# Nanobody variants against an actinomycete thioesterase-like protein

The target was a fluoroacetyl-CoA-specific thioesterase-like domain-containing protein from Actinomycetes, possibly a single domain of it.

Target sequence: MTAGTLRNRRTVTAEESAERWGNTGLDVLSTPAILGHVEQLCDAAMKPRIAEGQMTVGVAITLHHRAPVRVGRTVEYQVDAPGFARRMEFAFRLLDESGQTVCSGTHERAVIDVDAFKARMADRPVGARPANDVPARMEASG

Starting nanobody (numbered sequentially along the chain): QVQLQESGGGLVQAGGSLRLSCAASGNVFSGSYMGWYRQAPGKEREFVAAITDKGNEIYADSVKGRFTISRDNAKNTVYLQMNSLKPEDTAVYYCASITRNYWGQGTQVTVSS

Predicted complex (target, then binder):
Amino acid sequence: MTAGTLRNRRTVTAEESAERWGNTGLDVLSTPAILGHVEQLCDAAMKPRIAEGQMTVGVAITLHHRAPVRVGRTVEYQVDAPGFARRMEFAFRLLDESGQTVCSGTHERAVIDVDAFKARMADRPVGARPANDVPARMEASG
Amino acid sequence: QVQLQESGGGLVQAGGSLRLSCAASGNVFSGSYMGWYRQAPGKEREFVAAITDKGNEIYADSVKGRFTISRDNAKNTVYLQMNSLKPEDTAVYYCASITRNYWGQGTQVTVSS
């Protein structure tokens, strides 16, 4: 079985800056932007194997943000796609222009059936306290 | 109403080039990640390339440096420029609206050695 690597080279934009989170003149690629990009890459890798009426959702992330990358500099995302399963864990890393790893981690995604997911959401009134049988991950990202 | 139509496939010698096109309806194209996937006989369909609604390009490692994805938002069209083609690139190539989960019917690319 061939695990593929997806590669995405990006120039860091001002909209992706840590300054958008209220920080202190830090004009560098933000951790939240990295997470969003990783989710998109992992979803793209899963698309050929899911059916109509299904989607993928994030379940877990580990992320080690080891070095900054300034706005205007280039970073390459690399995502290793394992063999397909309804619940998959991706390894990822970001390389700066010198090839140094500046961020790394893992991201777990699951396949959901959209109608079934919407039905479970409709059974939870606004403001209701979560039951023990409701996964915490549904409350974090969906 | 919703249509994705691939074109530009064909037979080409190793080392050659082809350009695939995918014309889409506005509902399928606008605001969507668009992508190319491929399936060789007896194999699973695999990711080739994608382009975000903002123009960021994503490539499988096997095609990086040889293939270029692009989009023309005015024409609701996505392209795949394939250079330095190899026999292992032989496959049916599918256009997809990744965000909306729509697929084209595919176009055959055959690379002879």

All structures and effects on binding were computed from predictions of the interface, and none was measured.

## 1. G31K/Y33T/T99S

Combining G31K and Y33T in CDR1 with T99S in CDR3 strengthened the modelled interaction, and this variant became the current lead. Binder Tyr33 had hydrogen-bonded to and packed against Gln40 in a target helix, whereas the smaller Thr33 made no stable contact. Positions 31 and 99 had none before or after. Elsewhere, binder Tyr37 and Ala96 gained packing against target Lys47, and binder Ile98 against target Ala44. A closer fit along the helix may have outweighed the lost contacts, but no single mutation could be credited.

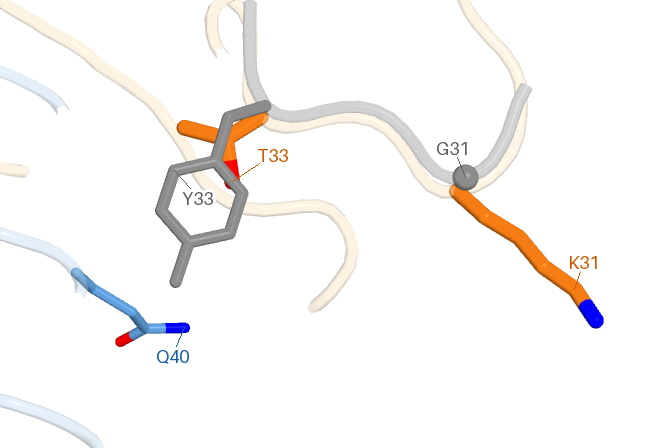
Close-up of Y33T and G31K with target Gln40, showing old side chains in gray, new ones in orange and target residues in blue. Here and below, any dashes link polar atoms that lie close in one sampled model; a bond that most other predictions lack is treated as absent in the text.

## 2. I98G

The CDR3 mutation I98G scored far below the current lead and was discarded. Binder Ile98 had rested on Asp43, Ala44 and Lys47 of the target helix, and with glycine the complex could not be modelled reliably. Removing the side chain probably cost an important nonpolar contact and may also have loosened the loop.

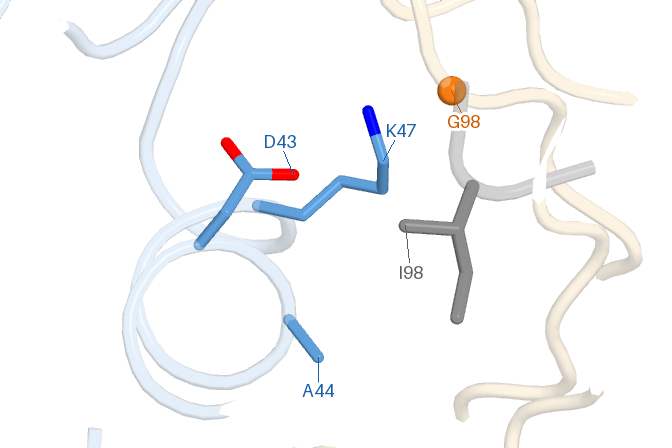
Close-up of I98G with target Asp43, Ala44 and Lys47.

## 3. A96P

With A96P, at the base of CDR3, predicted binding was much weaker, so Ala96 was retained. This small binder residue had packed against target Lys47, and the proline variant had no dependable binding orientation. Proline restricts the backbone and lacks an amide hydrogen, so it may have distorted the strand leading into the loop.

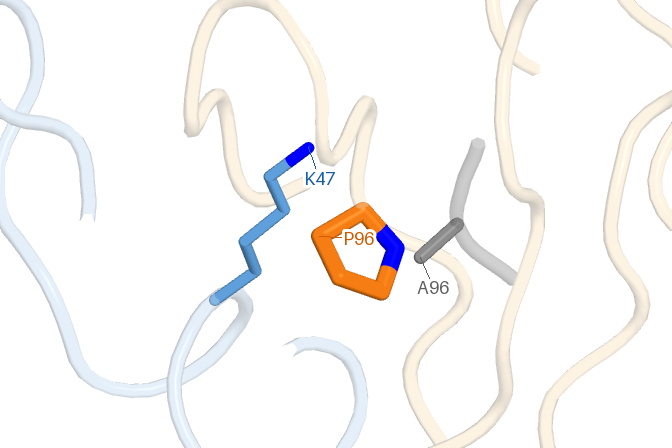
Close-up of A96P with target Lys47.

## 4. T33M

Computed binding went up with T33M in CDR1, and the mutation was carried forward. Where binder Thr33 had made no lasting contact, Met33 packed against target Gln40. Its longer, flexible, nonpolar side chain plausibly reached the helix without needing a hydrogen-bond partner.

Binder Tyr102 also gained a hydrogen bond from its backbone to target Lys47. The variant came out ahead despite losing the packing of binder Arg45 on target Pro48 and the backbone hydrogen bonds from binder Tyr59 and Asp61 to target Arg7 and Thr5, respectively.

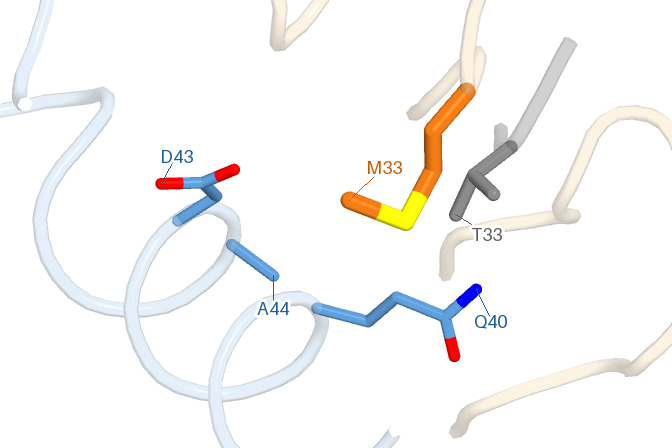
Close-up of T33M with target Gln40, Asp43 and Ala44.

## 5. M33R

M33R caused the modelled interface to deteriorate sharply and was not kept. Binder Met33 had lain against target Gln40, but the arginine variant could not be placed on the target with confidence. Although target Asp43 was nearby, a large charged group may have been difficult to accommodate where methionine had packed.

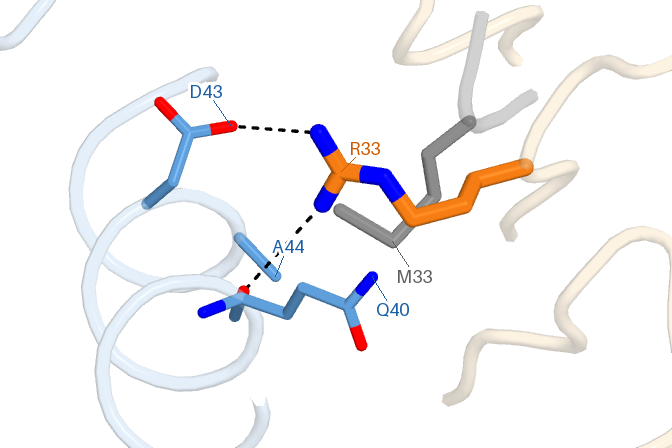
Close-up of M33R with target Gln40, Asp43 and Ala44.

## 6. S30K/M33R/S99T

The combination S30K/M33R/S99T scored far below the current lead, which stayed in place. Binder Ser30 and Ser99 had made no persistent target contacts, leaving Met33, on target Gln40, as the only interface residue replaced. Again no reliable complex emerged. Because M33R had produced this result alone, it was the likely cause, and little could be learned about the other mutations.

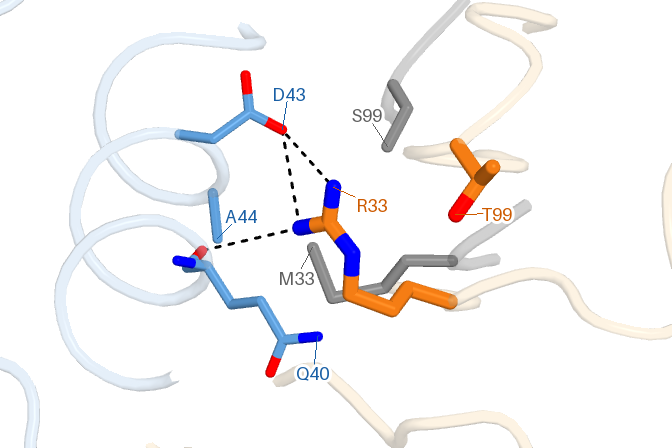
Close-up of M33R and S99T with target Gln40, Asp43 and Ala44.

## 7. E57N

Predicted binding was weaker with E57N in CDR2, and Glu57 was kept. Both binder residues formed a hydrogen bond through their backbone to Asn8 in a target strand, so the contacts did not explain the decline. One possibility was that the negative charge had complemented this strand, which carries target Arg7, Arg9 and Arg10.

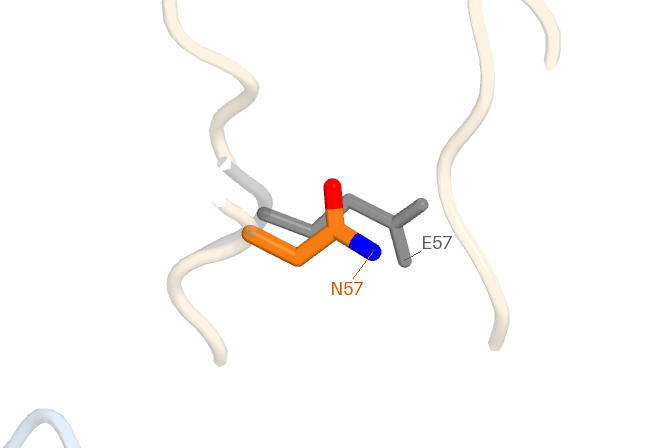
Close-up of E57N, with no target residue near enough to be drawn.

## 8. T52D/N56Y/Y102F

Computed binding went down steeply when T52D and N56Y in CDR2 were combined with Y102F in CDR3, and all three were dropped. Binder Asn56 had both hydrogen-bonded to and packed against target Arg10, whereas Tyr56 only packed. Binder Thr52 had grazed target Gln40, and Asp52 added only a glancing contact with Arg10. The backbone hydrogen bond from binder position 102 to target Lys47 disappeared, as did the packing of binder Ile98 on target Asp43.

The binder's Arg45, Tyr59 and Asp61 recovered the contacts lost in variant 4, but this did not compensate. Lost hydrogen bonding or a poorly paired charge at position 52 could have contributed, although the mutations could not be separated.

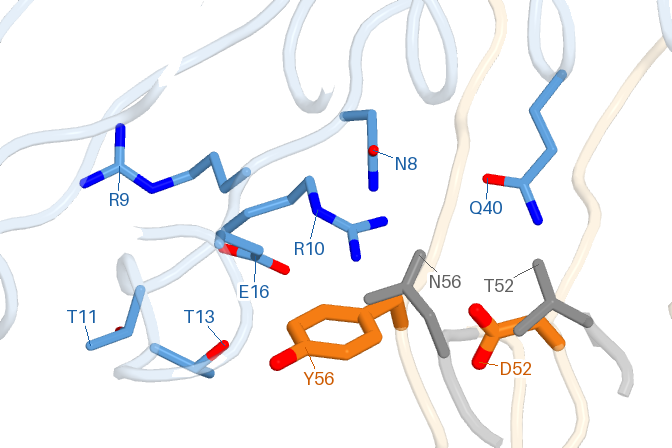
Close-up of N56Y and T52D with nearby target residues, including Asn8, Arg10 and Gln40.

## 9. K31G/M33Q/S99T

K31G/M33Q/S99T made the modelled interaction much weaker and was set aside. Binder positions 31 and 99, returned to their starting residues, still had no stable target contact. Gln33 exchanged methionine's packing on target Gln40 for a hydrogen bond to that residue's backbone. Binder Asp61 gained packing on target Arg7, while binder Tyr102 lost its backbone hydrogen bond to target Lys47. A polar contact may have been a poor substitute for packing at position 33, but the reversions could also have mattered.

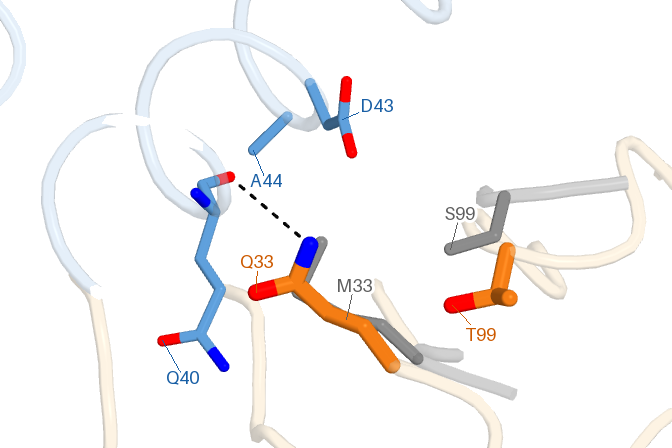
Close-up of M33Q and S99T with target Gln40, Asp43 and Ala44.

## 10. N101F

The modelled interface improved with N101F in CDR3, making this variant the current lead. Binder Asn101 had hydrogen-bonded to target Lys47 and to the backbone of target Ala51 and Gln54. Phe101 gave up these bonds and packed against Glu52 in a target loop.

Binder Tyr102 lost its backbone hydrogen bond to target Lys47. However, binder Tyr59 and Asp61 regained their backbone pairing with target Arg7 and Thr5, and Asp61 also packed on Thr5. Exposed hydrogen bonds compete with water and often contribute little, so the gain may have come from the ring covering the aliphatic part of Glu52, from the restored strand pairing, or from both.

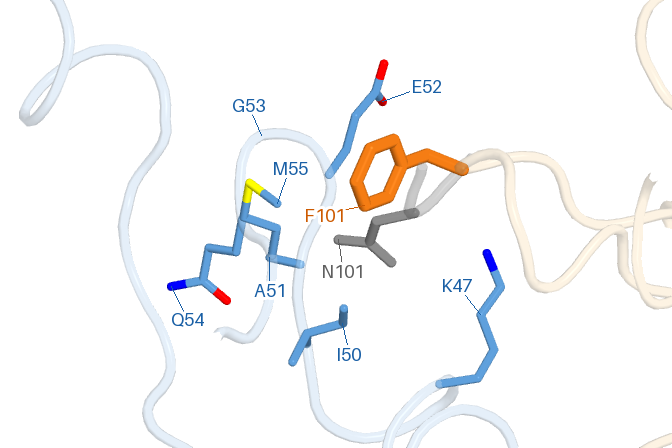
Close-up of N101F with target Lys47 and the stretch from Ile50 to Met55.

## 11. Y102F

Y102F in CDR3 left predicted binding essentially unchanged, and the current lead kept its tyrosine. Either aromatic residue only brushed target Lys47, suggesting that the hydroxyl contributed little. Binder Lys64 came close to the similarly charged target Arg7 without an evident penalty. The result pointed toward T52D or N56Y as the source of the decline in variant 8, although that variant had been built on an earlier lead.

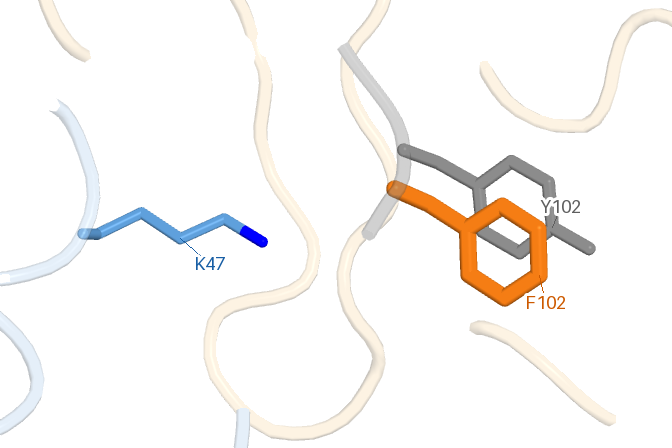
Close-up of Y102F with target Lys47.

## 12. I58F

Predicted binding was far weaker with I58F in CDR2, which was rejected. Binder Ile58 had bridged Leu6 and Asn8 of the target strand and Leu41 of the helix. Phe58 kept Asn8 and Leu41 and reached Gln40, but lost Leu6. Binder Asp61 also lost both its backbone hydrogen bond and its packing with target Thr5. The larger, flat ring probably fitted this site poorly and disturbed the neighboring strand contacts.

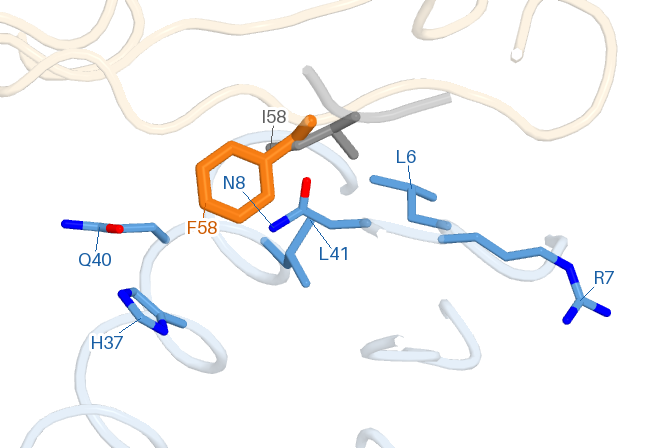
Close-up of I58F with nearby target residues, including Leu6, Asn8, Gln40 and Leu41.

## 13. I58K

I58K sent computed binding far below that of the current lead, and Ile58 again remained. The binder's isoleucine had packed on target Leu6, Asn8 and Leu41, whereas lysine yielded no trustworthy arrangement of the complex. Placing a charge against these leucines would be expected to carry a high desolvation cost.

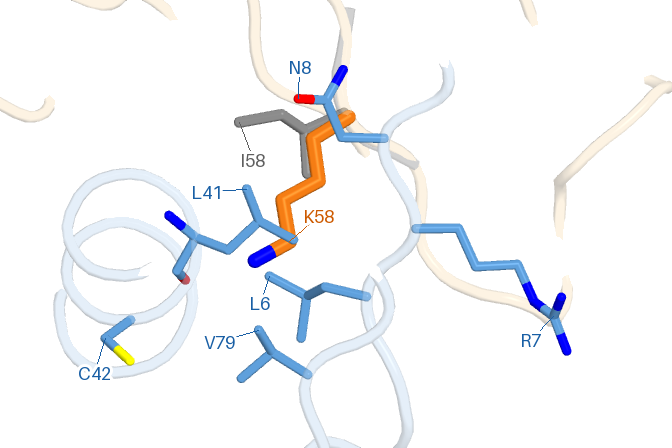
Close-up of I58K laid onto the earlier design's pose, with nearby target residues including Leu6, Asn8 and Leu41.

## 14. M33S/I58L/F101H

With M33S/I58L/F101H, spanning all three CDRs, the modelled interface deteriorated severely, and the variant was not adopted. Binder Met33 had packed on target Gln40, Ile58 on target Leu6, Asn8 and Leu41, and Phe101 on target Glu52. The new contacts could not be assessed because the predicted placement was too uncertain. Serine is shorter, leucine differently branched and histidine more polar than the residues they replaced, so any of these changes might have disrupted packing.

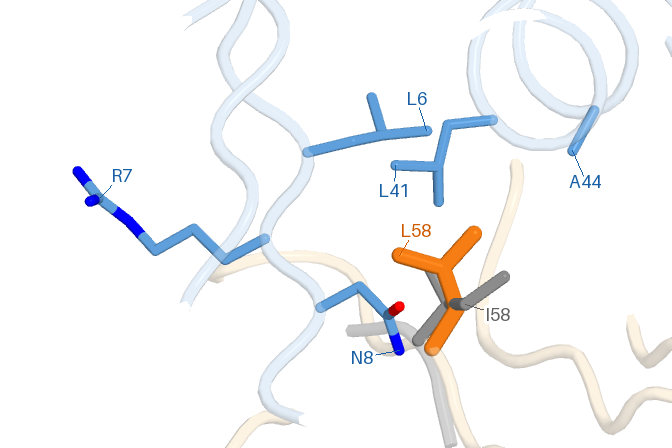
Close-up of I58L with target Leu6, Arg7, Asn8, Leu41 and Ala44.

## 15. Y59L/I98V/R100Y

Y59L in CDR2, together with I98V and R100Y in CDR3, scored far below the current lead and was not carried forward. Binder Leu59 and Tyr100 preserved the backbone hydrogen bonds to target Arg7 and Lys47, respectively. The shorter Val98 still packed on target Asp43 but no longer on Ala44, and binder Lys64 approached the like charge of target Arg7. Reduced packing at position 98 would agree with the I98G result, but these modest contact changes did not clearly account for so large a decline.

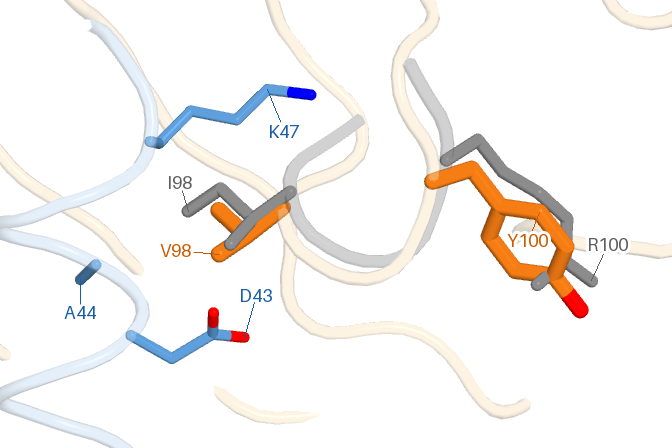
Close-up of I98V and R100Y with target Asp43, Ala44 and Lys47.

## Final design and target preferences

Variant 10 was the best overall, differing from the start by G31K/Y33M/T99S/N101F. Its predicted binding was far stronger than that of the starting nanobody, and its interface was modelled with confidence.

Final sequence: QVQLQESGGGLVQAGGSLRLSCAASGNVFSKSMMGWYRQAPGKEREFVAAITDKGNEIYADSVKGRFTISRDNAKNTVYLQMNSLKPEDTAVYYCASISRFYWGQGTQVTVSS

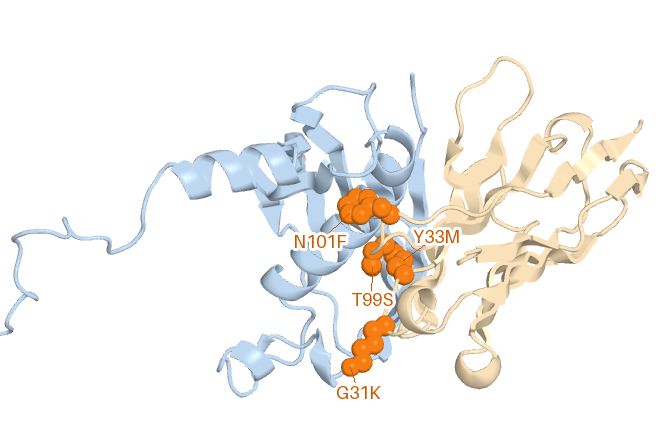
The final complex, with the target in pale blue, the binder in pale orange and side chains that differ from the start as orange spheres.

Along the target strand, the predictions favored a compact, branched, nonpolar residue at binder position 58, where isoleucine met target Leu6, Asn8 and Leu41. Binder residues 57, 59 and 61 supplied backbone hydrogen bonds, with glutamate preferred to asparagine at 57. Binder Asp61 and Lys64 formed salt bridges with target Arg7 and Glu76, respectively, though neither was varied.

Along the helix and adjoining loop, the predictions favored nonpolar packing: binder Met33 on target Gln40, Ile98 on target Asp43 and Ala44, and Phe101 on target Glu52. The unvaried framework aromatics Tyr37, Phe47 and Trp103 together covered target Leu6, Ala44, Lys47 and Pro48, while the backbone of binder Ser97 and Arg100 hydrogen-bonded to target Lys47. Binder position 102 tolerated either tyrosine or phenylalanine.

The clearest substitutions to avoid in the binder, according to the predictions, were arginine at 33, phenylalanine or lysine at 58, proline at 96 and glycine at 98.